# Mutating a minibinder against an AraC-type domain

The target is an AraC-type arabinose-binding/dimerisation domain-containing protein from unclassified Betaproteobacteria: MDNDLKIVRREQSARSRQHRGVLTQVIFECDALEVLRTEMDAGSAFDSLEFGDFSAVHFVIGGTPVFRTQHQSADLMPGDSIIFNDERPYTILNGAPSRSVILSILFKTFVTETRA

The starting binder has 94 residues: SKLSFTVKYLVDSIDKAISNFAKAFAIFFNEMFGSEYTLKRKEVRKEGDITYAKLIFVDEDGNEQQARLTLKKTSDGKYILVEVSIELDDDDDN

Backbone model:
């Protein structure tokens, strides 16, 4: 049973967080964005829903993780990036025997519409 | 190699956006290359309602990295950051 939804509230965002072989560290934060470093053990995965309503850009700096959505899958290498349109759900999976390292920017968006 | 991505982030001022992203990019380059990058200079160009900002970072060995921001002015005098690009050199691995 690895489909348990874990909601990370904004007041629970810590500088370091570990869950199911995924270590996420906030290495910079301001009112516009957060910079995260994520280390993934072999066989671990994280889900875009863990970022809540933030937009995210991910850069692979180590390992060979796999990007997956409902309709597509892509093998990634260091130097590759994952660029998101608004609310597209995805999973990043480390299926390799070595650790993967991902550097991310989470954008703290203002509401650009009256209500979502 | 060049990496561009579209964002949608409302900011009150170009200077504040540049300051925040310069800090974020310096950290990104530090983590990517294992060196201490700092902002060396910024070059800002306006074309109508669009502002382009080029940020140039340098480490202690003189290696340079670049990031670019594209901002679009809104009707209420604020800005939306609409594009970010990073120039990554595949053989510049520290």

The site is a largely hydrophobic stretch of target strands, including Phe28, Leu33, Phe59, Ile83, Leu103, Ile105 and Phe107, with charges at Asp31 and Arg37. The binder meets it mainly through its first helix and first two strands.

Every structure and binding effect here is computed, not measured. Each step mutates the best design so far, called the parent.

## Step 1: L3F/V7A

In the binder's first two strands, Leu3 rests on target Phe59 and Ser81, and Val7 on target Phe107. Is binding tighter, looser or the same with L3F/V7A?

About the same, by prediction, so the parent stays. Both replacements only graze their partners, suggesting some slack in these contacts.

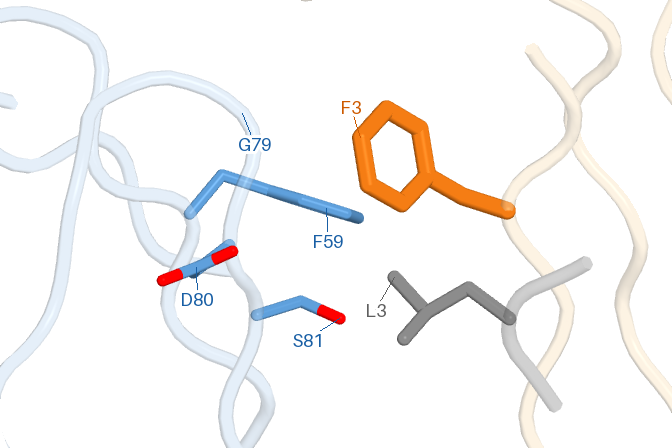
L3F near target Phe59 and Ser81, with the old side chain gray, the new one orange and target residues blue. Here and below, any dashes link polar atoms that lie close in one sampled model; the text follows the consensus of the predictions, so the two can differ.

## Step 2: K23M/F28M/L88Y

On the binder's helix, Lys23 touches target Phe28, while binder Phe28 meets target Phe59, Leu103 and Ile105. Loop residue Leu88 has no lasting contact. Which binds more tightly, variant or parent?

Neither: the predictions look equivalent, and the parent remains. Both methionines keep the old partners, plausibly as flexible hydrophobic stand-ins, and Tyr88 brushes target Phe59 and Gly79.

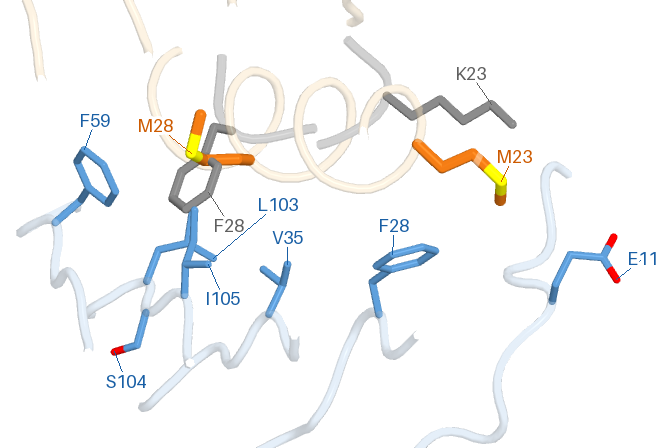
F28M and K23M with target Phe28, Phe59, Leu103 and Ile105.

## Step 3: K78V

Binder Lys78, in the sixth strand, makes no regular contact with the target. What happens if it becomes valine?

Predicted binding improves, and K78V is kept. The pose shifts and binder Leu3 picks up target Ile83, but the valine has no contact of its own to explain the gain.

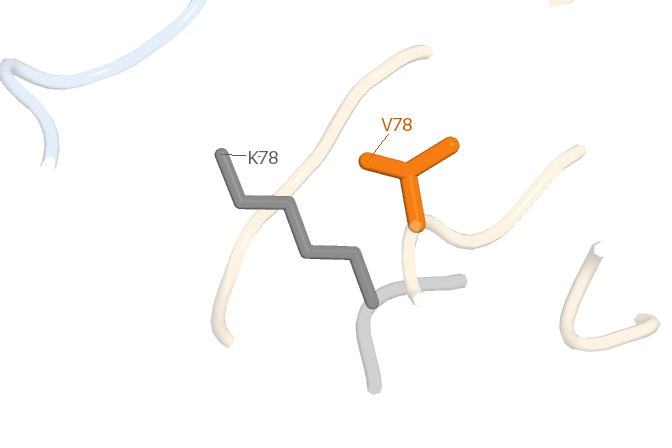
K78V, with the old binder laid onto the new pose and no target residue nearby.

## Step 4: F28V/M32K/L81Y

Binder Phe28 sits against target Phe59, Leu103 and Ile105, and Met32 against target Phe59 and Ile61. Strand residue Leu81 has no steady partner. How well does the binder bind after these mutations?

Probably less well, the prediction says, so they are dropped. No reliable pose emerges. Shrinking one hydrophobic side chain and charging another could spoil the packing, but the causes cannot be separated.

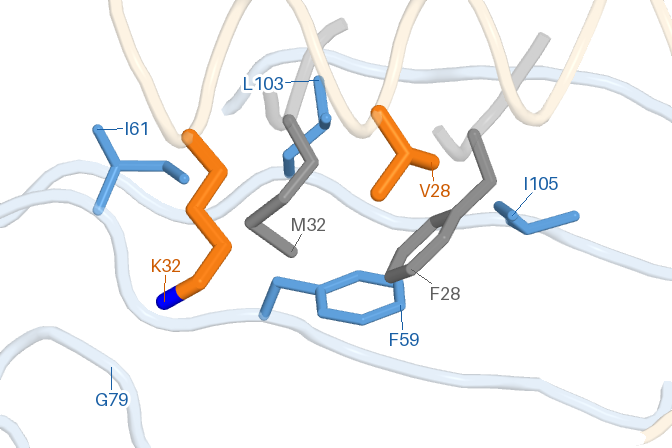
F28V and M32K with target Phe59, Ile61, Leu103 and Ile105.

## Step 5: K23Q

Binder Lys23 leans on target Phe28. Does glutamine here favour or disfavour binding?

It favours predicted binding and joins the parent. Gln23 touches the same ring. Losing the charge may help, but neutral methionine brought no gain in step 2's combination, so the reason is unclear.

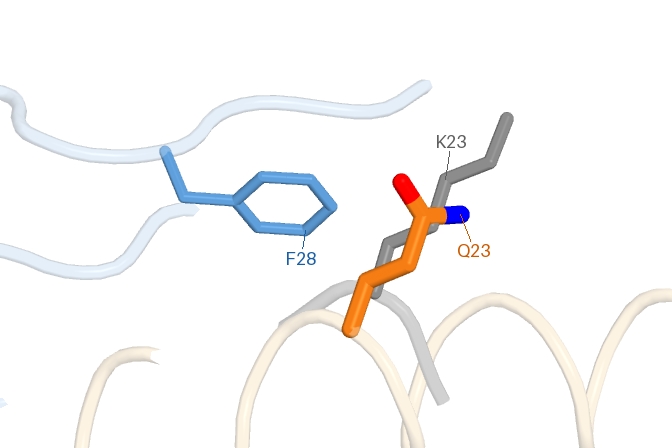
K23Q beside target Phe28.

## Step 6: A17L

Ala17, on the binder's helix, has no settled target contact. Does leucine make binding tighter, looser or the same?

Looser, as modelled, so it is set aside. Leu17 just reaches target Ala32, and the pose moves. Binder Tyr9 gains a hydrogen bond to that alanine's backbone, apparently too little to pay for the rearrangement.

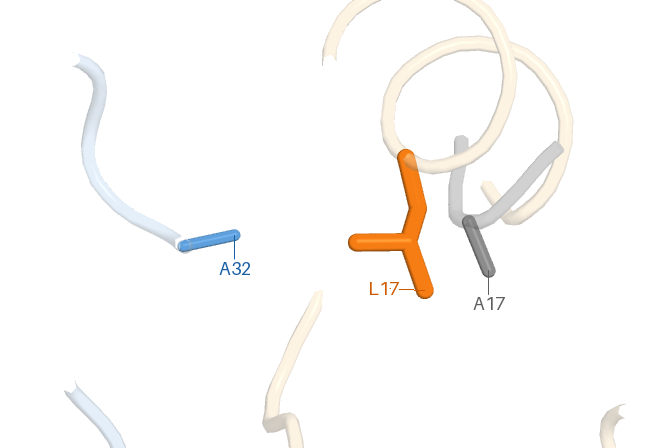
A17L beside target Ala32.

## Step 7: F28Y/G77N/S85D

Binder Phe28 covers target Phe59, Leu103 and Ile105, while loop Gly77 and strand Ser85 lack stable contacts. Does the variant or the parent hold on more tightly?

The variant is predicted to, and becomes the parent. Tyr28 trades target Ile105 for Ile61. In the shifted pose, binder Tyr9, Asn20 and Ile27 gain packing while Phe21, Ala24 and Glu31 lose some. Tyrosine's hydroxyl may reseat the helix, though any of the three mutations could contribute.

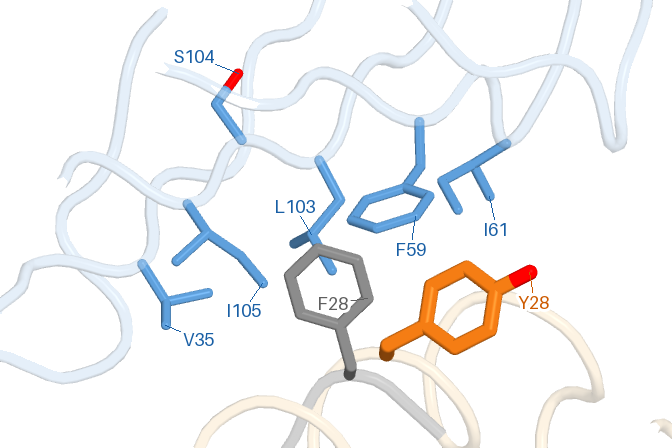
F28Y among target Phe59, Ile61, Leu103 and Ile105.

## Step 8: L3F/F5A/E31Y

Binder Leu3 contacts target Phe59 and Ser81, and Phe5 contacts target Val57 and Ile83. On the helix, Glu31 forms a salt bridge with target Arg37 and lies against Ile61 and Leu103. What does changing all three do?

Predicted binding gets much weaker, with no dependable pose, and the parent stands. L3F was tolerated in step 1, so suspicion falls on the lost ring at 5 and lost charge at 31.

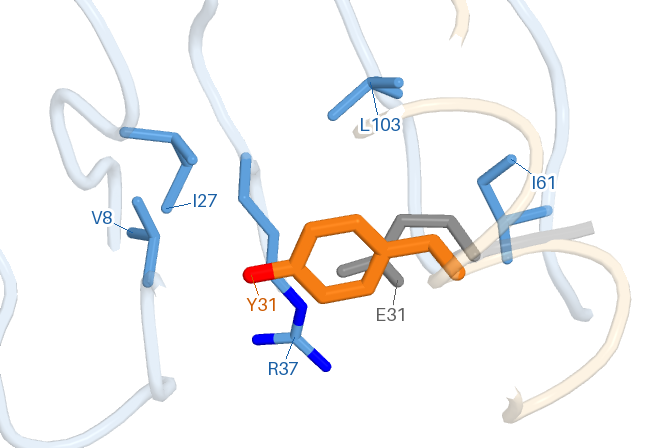
E31Y near target Arg37, Ile61 and Leu103.

## Step 9: F5Y/T6E

In a binder loop, Phe5 nestles against target Val57 and Ile83, and Thr6 skims target Asn85. How well does F5Y/T6E bind?

It is expected to bind less well and is discarded. Glu6 still skims Asn85, but Tyr5 keeps only Ile83, and binder Met32 loses target Gly79. A hydroxyl may suit this greasy spot poorly, though the added charge could also matter.

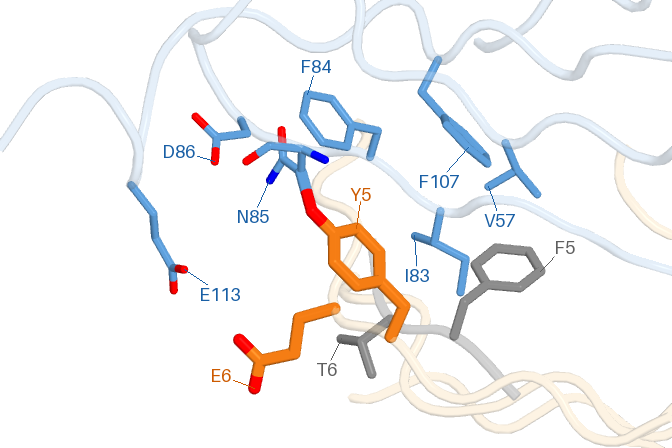
F5Y and T6E with target Val57, Ile83 and Asn85.

## Step 10: K8M/E31R

Binder Lys8, in the second strand, lightly touches target Thr109, while Glu31 pairs with target Arg37. Do these mutations favour or disfavour binding?

They strongly disfavour it in the prediction and are dropped. There is no trustworthy pose to inspect, but replacing a salt bridge with two facing positive charges is a likely cause.

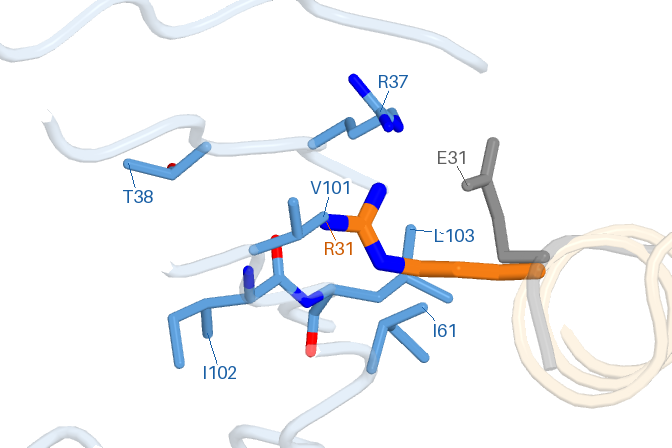
E31R, laid onto the earlier design's pose, near target Arg37, Ile61 and Leu103.

## Step 11: A17L/N20Q

Binder Ala17 still lacks a partner, and Asn20, one turn along, meets target Cys30 and Leu33. What is the verdict: tighter, looser or the same?

Tighter, by computation, and both are kept. The pose shifts, Leu17 grazes target Ala32, and Gln20 packs against target Cys30 and Ala32. Binder Gln20 and Tyr9 both hydrogen-bond to the Ala32 backbone, and binder Ser4's backbone bonds to target Asn85. Since A17L alone hurt an earlier parent, glutamine's longer reach probably makes the difference.

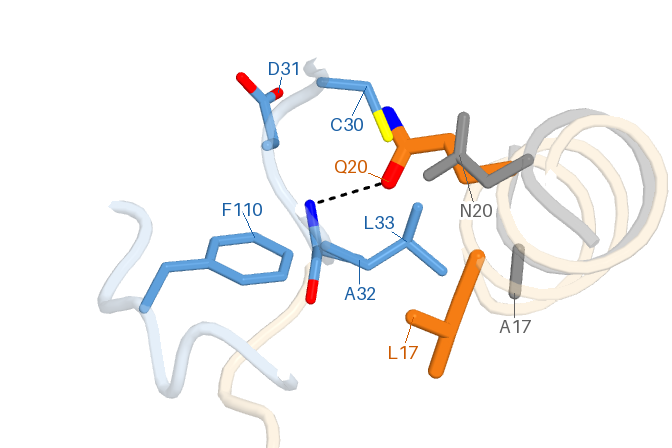
N20Q and A17L with target Cys30, Ala32 and Leu33.

## Step 12: I80K

Binder Ile80, in the sixth strand, has no persistent target contact. Which binds more tightly, I80K or the parent?

They are modelled as about equal, so the parent stays. Binder Leu88 loses target Gly79, but Lys80 also stays off the interface, which may explain the indifference.

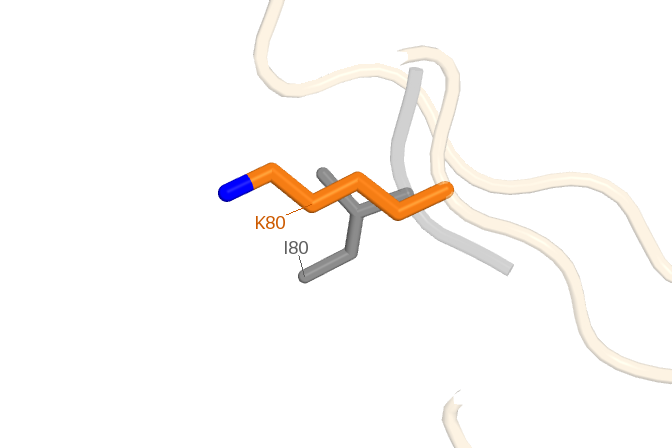
I80K, with no target residue close enough to draw.

## Step 13: I86H

On the same strand, binder Ile86 touches target Phe59. What happens with histidine instead?

Predicted binding is roughly unchanged, and isoleucine stays. His86 lets go of Phe59, while binder Ser4 and Leu81 lose target Asn85 and Phe107 respectively. These contacts seem dispensable.

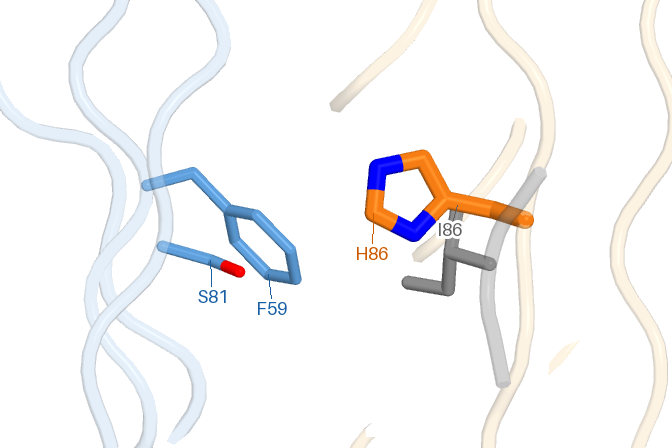
I86H near target Phe59 and Ser81.

## Step 14: F21L/V82I/I86L

Binder Phe21 reaches from the helix to target Leu33 and Phe107. Val82 has no steady contact, and Ile86 meets target Phe59. How well does the binder do after these swaps?

Probably better, according to the prediction, and all three carry forward. Leu21 keeps only Phe107, and Leu86 keeps Phe59. Binder Phe5 gains target Val57 and Phe25 gains target Ile105, while Tyr28 loses target Ile61 and Leu88 loses target Gly79. Hydrophobic repacking may give a better fit, but no single mutation can claim it.

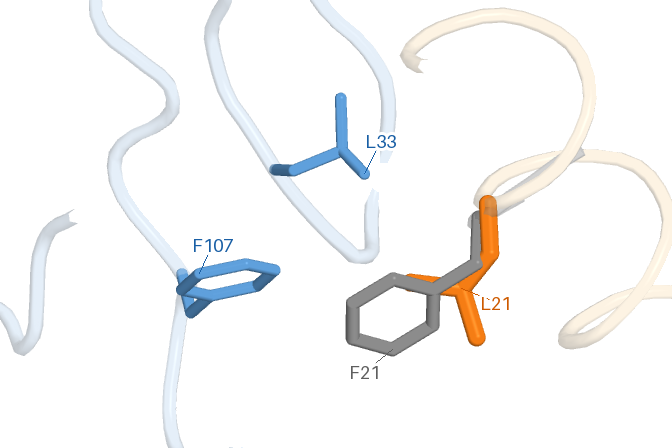
F21L with target Leu33 and Phe107.

## Step 15: I27V/Y28F/K54R

Binder Ile27 lies against target Phe28, Val35 and Leu103, and binder Tyr28 against target Phe59 and Leu103. Lys54, in the fourth strand, has no regular partner. Does this trio favour or disfavour binding?

It heavily disfavours predicted binding and is dropped. Val27 now touches target Ile27 and Phe28, and the new phenylalanine adds target Ile105. Contacts shuffle along the helix, and binder Lys16 loses its salt bridge to target Asp31, suggesting a poorer seat.

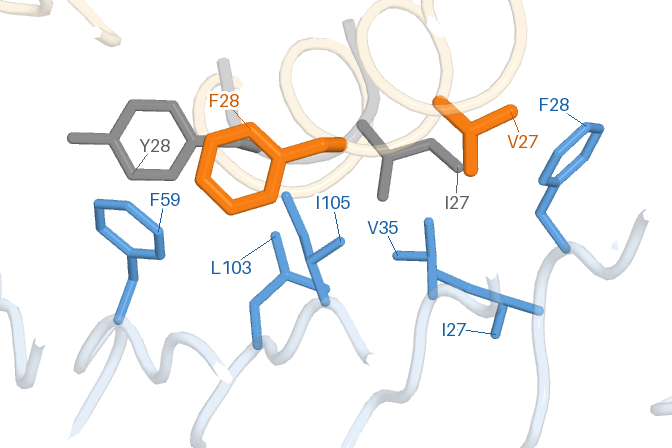
I27V and Y28F with target Ile27, Phe28, Val35 and Leu103.

## Step 16: I27V/Y28F

Binder Ile27 and Tyr28 start from those same contacts, with Lys54 left alone. Tighter, looser or the same?

Far looser, by prediction, so the parent holds. Both new side chains pack as in step 15, and the Lys16 bridge breaks again. The pair therefore does harm without K54R, perhaps because the missing methyl and hydroxyl help position the helix.

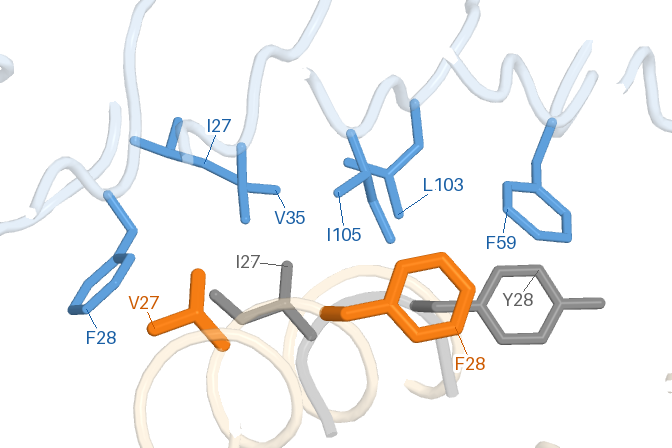
I27V and Y28F with target Phe28, Phe59, Leu103 and Ile105.

## Step 17: A24G

Binder Ala24 tucks against target Leu33 and Ile105. Which binds more tightly, A24G or the parent?

The parent does, by a wide predicted margin, and is retained. Gly24 only brushes target Phe28, Leu33 and Val35, and the Lys16 bridge and Ser4 hydrogen bond disappear. Glycine probably leaves a gap and loosens the helix.

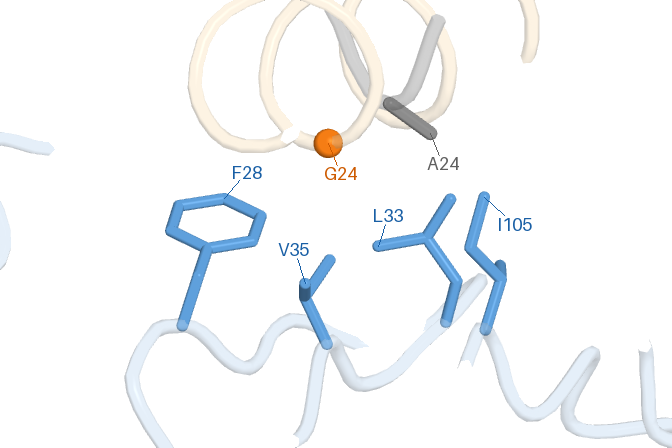
A24G with target Phe28, Leu33, Val35 and Ile105.

## The final design

The best design comes from step 14 and is predicted to bind far better than the start. It carries A17L/N20Q/F21L/K23Q/F28Y/G77N/K78V/V82I/S85D/I86L.

Its sequence is: SKLSFTVKYLVDSIDKLISQLAQAFAIYFNEMFGSEYTLKRKEVRKEGDITYAKLIFVDEDGNEQQARLTLKKTSDNVYILIEVDLELDDDDDN

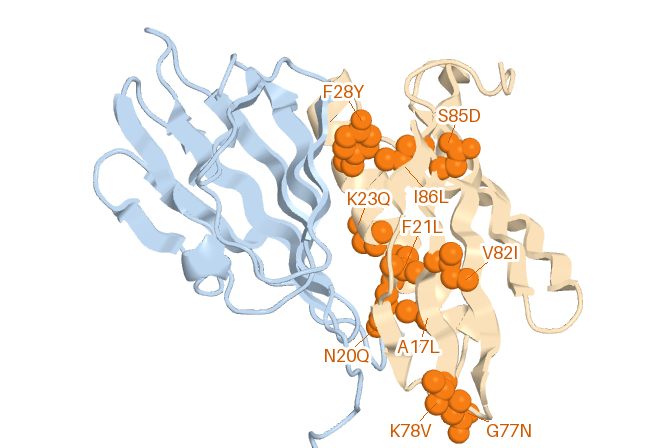
The final complex, with the target pale blue, the binder pale orange and mutated side chains as orange spheres.

## What this target wants

The predictions favour a helix with a closely fitted hydrophobic face: binder Leu21 on target Phe107, Ala24 on target Leu33 and Ile105, and Ile27 with Tyr28 across target Phe28, Val35, Phe59 and Leu103. Binder Phe5 extends that surface to target Val57 and Ile83.

Around it, they favour matched polar groups on the binder: glutamate at 31 for target Arg37, glutamine at 20 for the target's Ala32 backbone, and glutamine at 23 beside target Phe28. Binder Lys16 pairs with target Asp31, though it is never mutated. Valine at 78 helps without a direct contact.

Binder positions 3, 7, 80 and 86 look forgiving. The predictions argue against glycine at 24, the I27V/Y28F pair and A17L alone. On evidence from combinations only, they also discourage replacing Phe5 or Glu31, or pairing a small residue at 28 with lysine at 32.